Student: What surface does this minibinder cover? The target is a DUF3224 domain-containing protein from Thermocrispum agreste: MTDNTLTVQTWDEHIVSGSKGTPRVAHAHATYEYAGLIEGASIADALLYYAETGDDGDSTSFALERIEGTVEGRKGSFIVRHEYRISAATHHVSSTFTVVPGSATGELTGMTGSGTTSGSSQTMNYTFEPVFG
The starting binder is: DDDVVYTITLTEDEDGVTLELTITDPETGATGTVYVKYNPDNPDDYSYRLEGDLDLLFANPPQIRRLLRRFLAR

Co-folded model of the target and the binder:
């Protein structure tokens, strides 16, 4: 039995609109490795809003992430849509995510579902409740 | 932390300046790397990449932040 975790492998970020020290939008391209209910690898792309001084937790973002591997032993790929929140009070990162309808392939075809991610380190925890088609 | 090793490399090309900072834990051999690329002629052209053992990078934030700020010439 393995905990449901995702681990950041790489994170590439750059400002796309605005300037450092101002309200601004950044793009992050990230890769992850999943263990537990989901096993495999993923690539995510996020647009992040930073407030003028927000380098210590005041950001929100949306991301699309394509995951390829297995879900409960069923092989395929799928895309999830995240909404991330960072709490300045707790310095914690969390998201809610849903499977993009129609995105699942292979043995996952028709899968829907939702989940959450949370954590404050390179390895985070997730929940996922798949509904197989 | 007295147990980590830092390596800093500064590279300049036609697109800007790249600072590579690598932290190594000599006991485990684990490494974490941050790359920062900026263009002194275009301050909006700023990016960074993290790879390797990111927890090692973030376990040393005051030292890392001071090194990055010094080399990025704020």
């Amino acid at each position: 039995m393995t905990d449901n975790t995702l681990t950041v492998q790489t994170w590439d970020e750059h400002i796309v609109s605005g300037s450092k020290g101002t309200p601004r939008v950044a793009h992050a391209h990230a890769t992850y490795e999943y263990a537990g209910l989901i096993e495999g690898a993923s690539i995510a792309d996020a647009l992040l809003y930073y407030a003028e001084t927000g380098d210590d937790g005041d950001s929100t973002s949306f991301a699309l992430e394509r995951i390829e591997g297995t879900v409960e032993g069923r092989k395929g790929s799928f895309i999830v849509r995240h909404e991330y929140r960072i709490s300045a009070a707790t310095h914690h990162v969390s998201s809610t995510f849903t499977v993009v309808p129609g995105s699942a392939t292979g043995e996952l075809t028709g899968m829907t579902g939702s989940g959450t991610t949370s954590g404050s380190s390179q390895t985070m925890n997730y929940t996922f409740e798949p509904v197989f088609g | 932390d007295d147990d980590v090793v830092y390596t800093i490399t500064l590279t300049e090309d036609e697109d800007g300046v790249t600072l590579e900072l690598t932290i190594t834990d000599p006991e485990t051999g684990a490494t974490g790397t941050v790359y920062v690329k900026y263009n002194p002629d275009n301050p909006d052209d700023y990016s960074y990449r993290l790879e390797g053992d990111l927890d090692l990078l973030f376990a040393n934030p005051p030292q890392i932040r001071r090194l990055l700020r010094r080399f990025l010439a704020r």

Tutor: It covers an exposed strand and nearby loops. Binder strand 4 pairs with target W11 and E13, while the start of the binder's helix meets target V8 and Q122. All structures and outcomes here are computed, with no experimental check.

Student: Does the binder mutant P43D+D44S tend to improve or spoil binding?

Tutor: It is predicted to improve it, and becomes the incumbent, the design to beat. In the binder loop, D43 gains a backbone hydrogen bond with target K20. S44 keeps the bond to target S19 and adds one to the G18 backbone. Losing proline frees a backbone NH, which may help, but neither substitution is isolated.

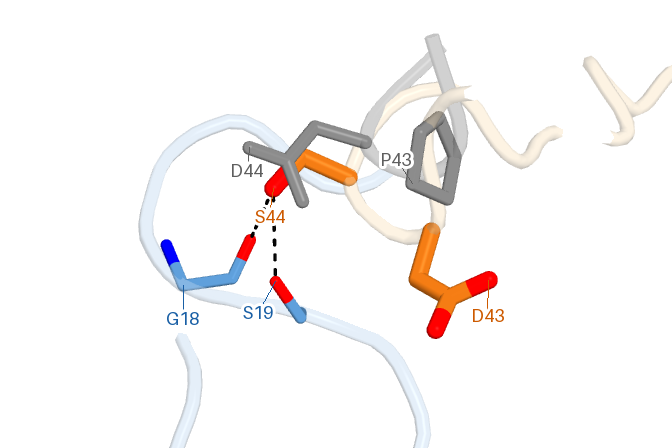
P43D+D44S beside target G18 and S19, with old side chains gray, new ones orange and target residues blue. The close-ups each come from a single predicted structure, whose polar contacts are dashed; only those that persist from model to model count as bonds in the text.

Student: Might S44I+R49Q bind more poorly?

Tutor: Yes, far poorer binding is expected, with no reliable bound arrangement. Isoleucine lacks the hydroxyl S44 offers the target loop, and glutamine cannot replace strand residue R49's salt bridge to target D12. Either could matter.

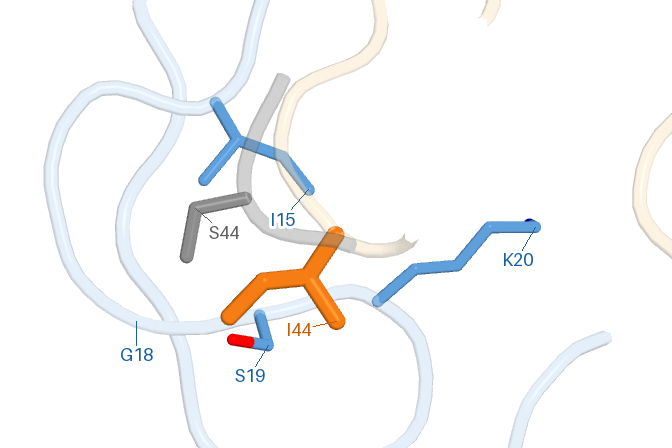
S44I overlaid on the incumbent's pose, near target G18 and S19.

Student: Is Y48K+D55T worth synthesizing for tighter binding?

Tutor: No, it is predicted to bind far worse, and its placement is uncertain. Binder Y48 lies against target W11 and E13, and binder D55 hydrogen-bonds to the target's Q122 backbone. Lysine may be a poor substitute for a flat ring.

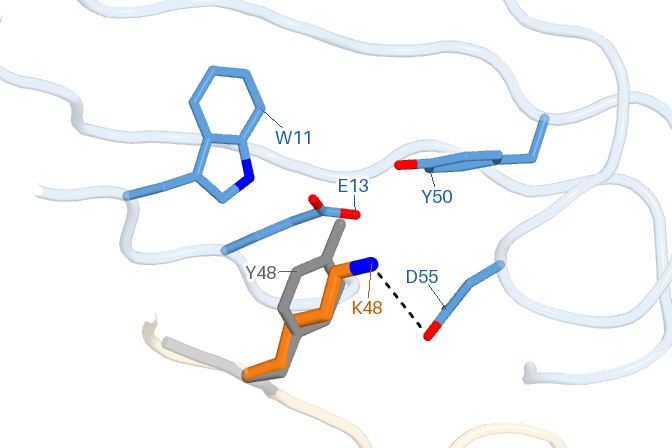
Y48K with target W11 and E13.

Student: Does binding get worse or better with Y48F+L54F+P61L+L72M?

Tutor: Far better, the predictions say, so all four carry forward. Binder L54 touches target V8 and Q122; the larger F54 also reaches Q9, T10 and W11, plausibly filling spare room. F48 keeps its packing and backbone pairing without the hydroxyl. In the helix, L61 grazes target H91 and M72 grazes K20. Individual contributions remain unresolved.

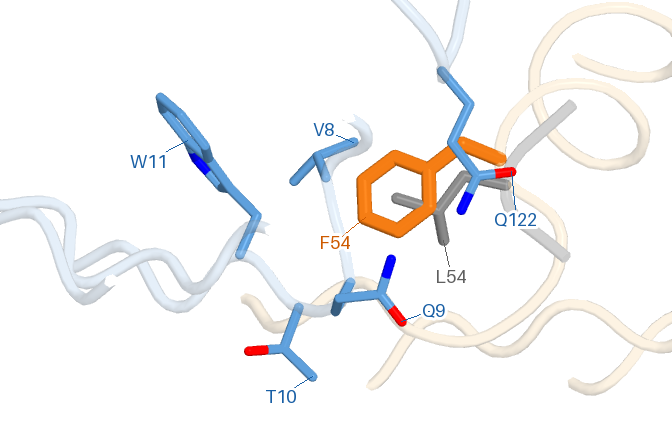
L54F against target V8, Q9, T10, W11 and Q122.

Student: Does D43P+F48Y+F54L help or hurt?

Tutor: It is expected to hurt. Y48 regains a hydrogen bond to target E13, but L54 covers less surface and P43 loses the K20 bond. Binder S44 and Y46 also lose bonds to the backbone of target G18 and I15, suggesting a loosened loop.

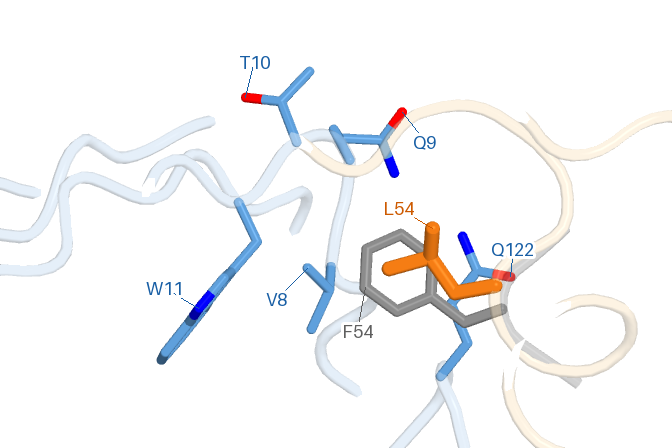
F54L beside target V8, Q9, T10, W11 and Q122.

Student: Should I expect weaker binding from D43S+L50I+R65L+M72I?

Tutor: Yes, much weaker in the predictions. I50 preserves backbone pairing with target W11, but leucine forfeits helix residue R65's salt bridge to target D56. Positions 43 and 72 leave target K20, and the bonds to G18 and I15 vanish again.

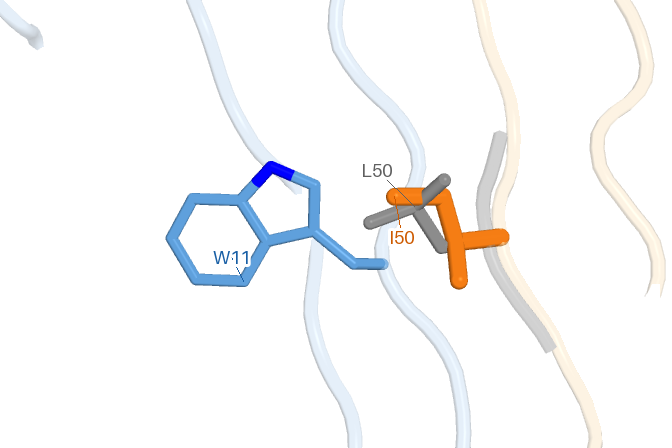
L50I next to target W11.

Student: Is D43S+R49K+R65K worth making?

Tutor: No, predicted binding is worse. K49 still touches target D12 but loses the salt bridge and the T10 packing. K65 bridges to target D56 without arginine's packing, and S43 only brushes the target loop. Charge alone apparently does not replace arginine's broad, flat tip.

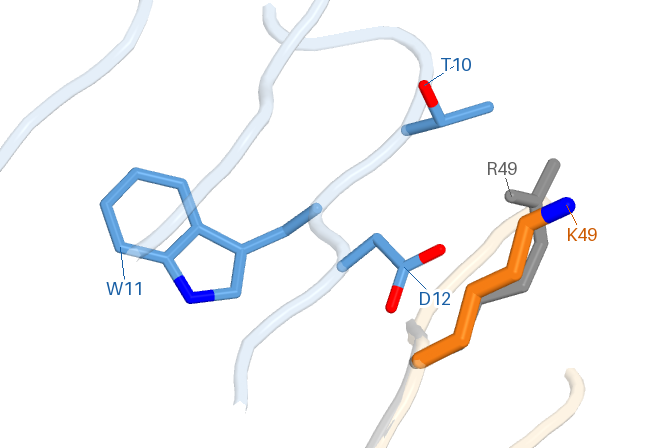
R49K near target T10, W11 and D12.

Student: Which way does F54Y+L61G move binding?

Tutor: Toward worse, by prediction. Y54 adds a hydrogen bond to the target's W11 backbone but gives up Q9 and T10. Binder R49 also leaves T10, though F58 picks up target S121. G61 loses the light H91 contact, and glycine may destabilize the helix.

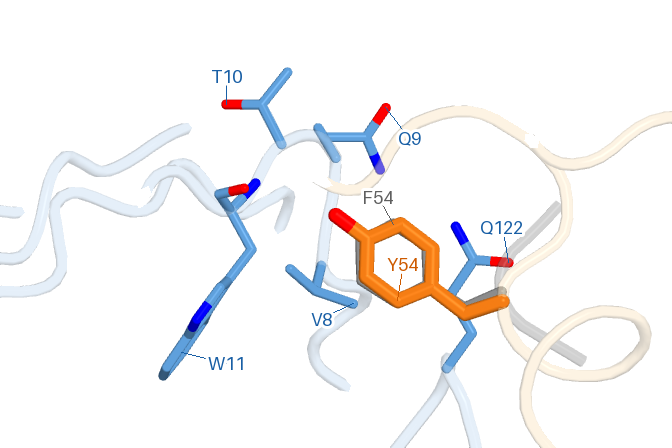
F54Y among target V8, Q9, T10, W11 and Q122.

Student: Does G16H+Y35T+F58L improve or spoil binding?

Tutor: It is predicted to improve it, giving a new incumbent. Helix residue L58 rests against target H91, as phenylalanine does. Binder positions 16, in a loop, and 35, in strand 3, make no lasting target contact before or after. The contacts do not explain this gain.

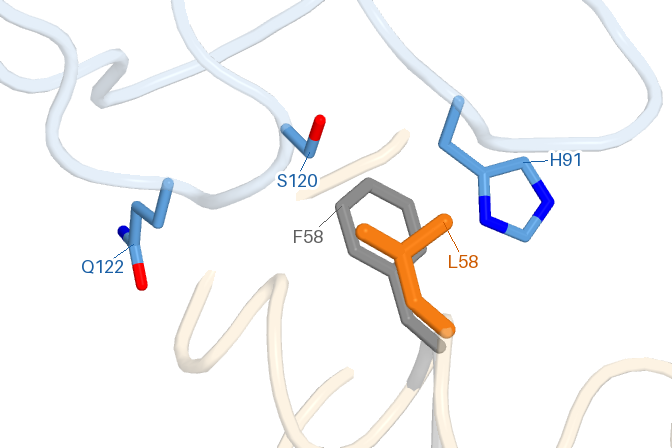
F58L near target H91, S120 and Q122.

Student: Might S47Q+F48I+E51Q+R69Y bind more poorly?

Tutor: Yes, far poorer binding is expected. Q47 adds a hydrogen bond to target D12, and position 51 stays peripheral. However, I48 loses the ring's packing on target W11 and E13, and Y69 loses the salt bridge to target D55. Binder L50's new contact with W11 apparently cannot compensate.

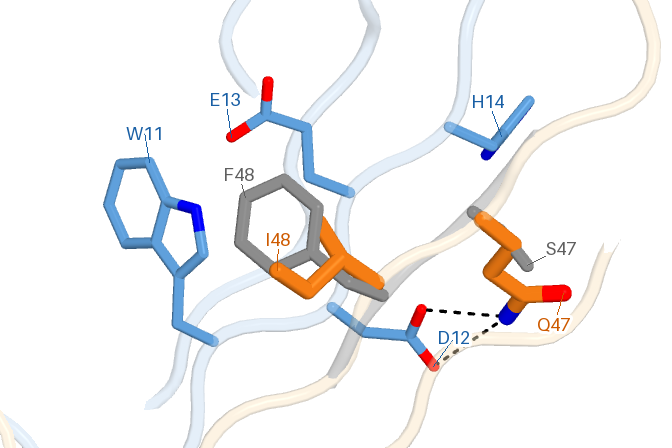
S47Q+F48I along target W11, D12, E13 and H14.

Student: Would F48Y+R65E be worth synthesizing?

Tutor: No, it is modelled as binding worse. Y48 keeps the packing and adds hydrogen bonds to target W11 and E13. E65 loses target D56, and the two acids would repel, so I suspect the charge reversal, though tyrosine is not cleared.

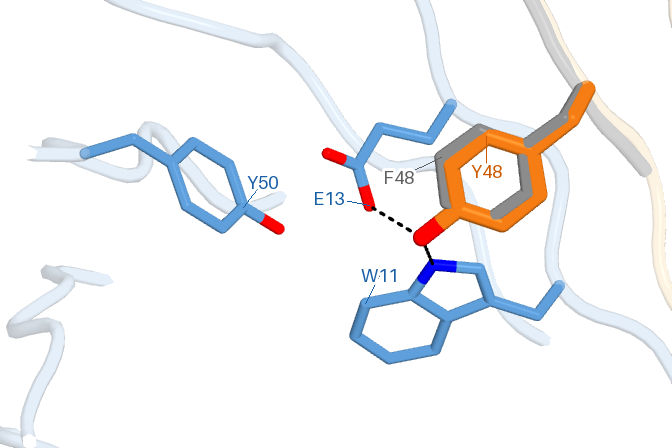
F48Y with target W11 and E13.

Student: Is binding worse or better with L50I+D55F+R65L+R69K?

Tutor: Far worse, according to the predictions, with no dependable binding position. The incumbent's L50 pairs with target W11, its D55 bonds to Q122, and its arginines meet target D56 and D55. Changing so many polar helix contacts together may be too much.

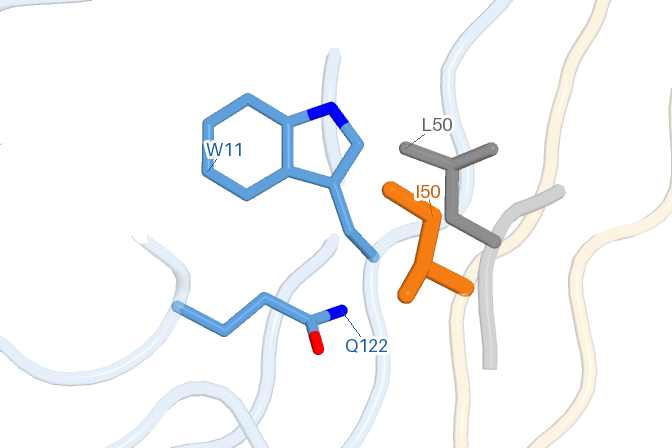
L50I near target W11 and Q122.

Student: Does R49Y+M72S help or hurt?

Tutor: It is expected to hurt. Y49 still lies against target T10 and D12 but, being neutral, forms no salt bridge. Small S72 loses methionine's contact with target K20. Binder L50 gains packing on W11, seemingly too little to offset these losses.

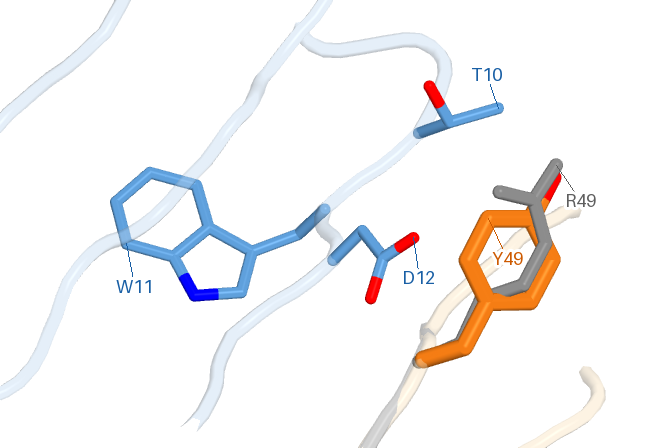
R49Y over target T10, W11 and D12.

Student: Should Y46W+R49H+E51P+R65E bind more weakly?

Tutor: Yes, far more weakly by prediction, and no convincing complex emerges. Binder Y46 fits against target I15 and K20, where tryptophan might crowd. Proline could distort strand 4, and the arginines facing target D12 and D56 are both gone. No single cause stands out.

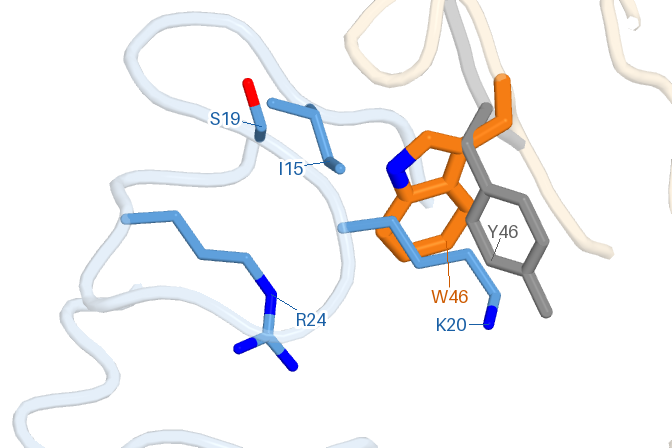
Y46W overlaid on the incumbent's pose, near target I15 and K20.

Student: Is Q63E+F71Y worth making?

Tutor: Probably not; predicted binding is about unchanged, so the incumbent stays. Neither helix position touches the target consistently, before or after, which may explain the tolerance.

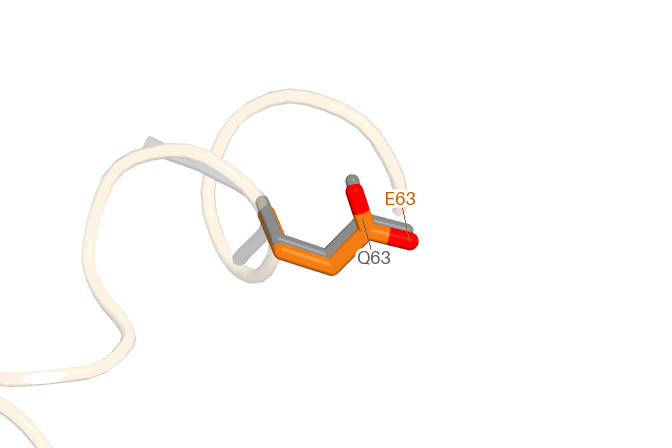
Q63E, with no target residue close enough to draw.

Student: Does binding get worse or better with G52F+L61M+R65K?

Tutor: Far worse, in the predictions. F52 keeps the backbone bond to target Q122, but binder F54 slips off Q9, M61 leaves H91, and K65 fails to hold target D56 this time. Replacing a flexible glycine may strain the turn into the helix.

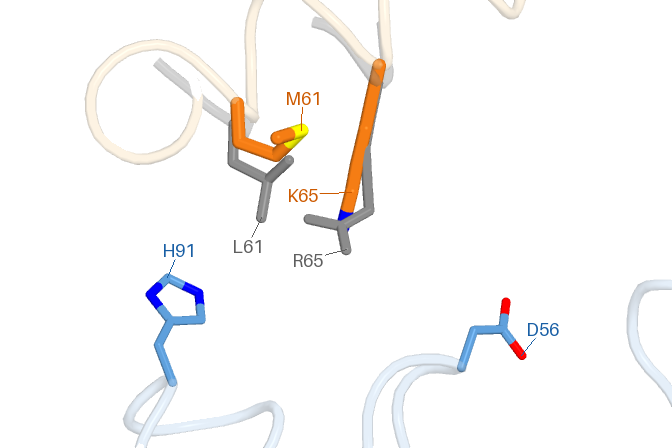
L61M+R65K near target H91 and D56.

Student: Which design is best overall?

Tutor: The one combining G16H+Y35T+P43D+D44S+Y48F+L54F+F58L+P61L+L72M. It has a confidently modelled interface and far better predicted binding than the start. Its sequence is: DDDVVYTITLTEDEDHVTLELTITDPETGATGTVTVKYNPDNDSDYSFRLEGDFDLLLANLPQIRRLLRRFMAR

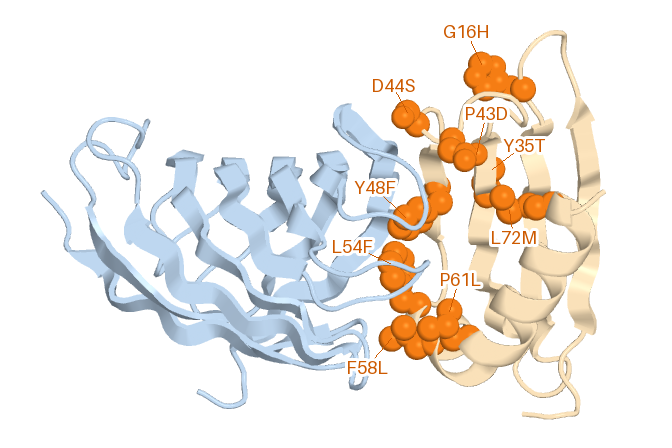
The final complex, target pale blue and binder pale orange, with side chains that differ from the start as orange spheres.

Student: What does this target want from a binder?

Tutor: The predictions favor a strand whose positions 46, 48 and 50 pair with the backbone of target I15, E13 and W11. They favor phenylalanine at binder 48 against W11 and E13, and at 54 across V8 through W11 and Q122. Binder D43 and S44 suit the target's G18–K20 loop, G52 and D55 bond to Q122, and L58 and M72 give nonpolar contact with H91 and K20. Arginines at binder 49, 65 and 69 complement target D12, D56 and D55.

Mutants that replace those arginines, remove the ring at 48 or swap out F54 all fare worse in the predictions, even when they add hydrogen bonds. Avoid those changes, remembering that substitutions come in groups here, so each single-position preference is an inference.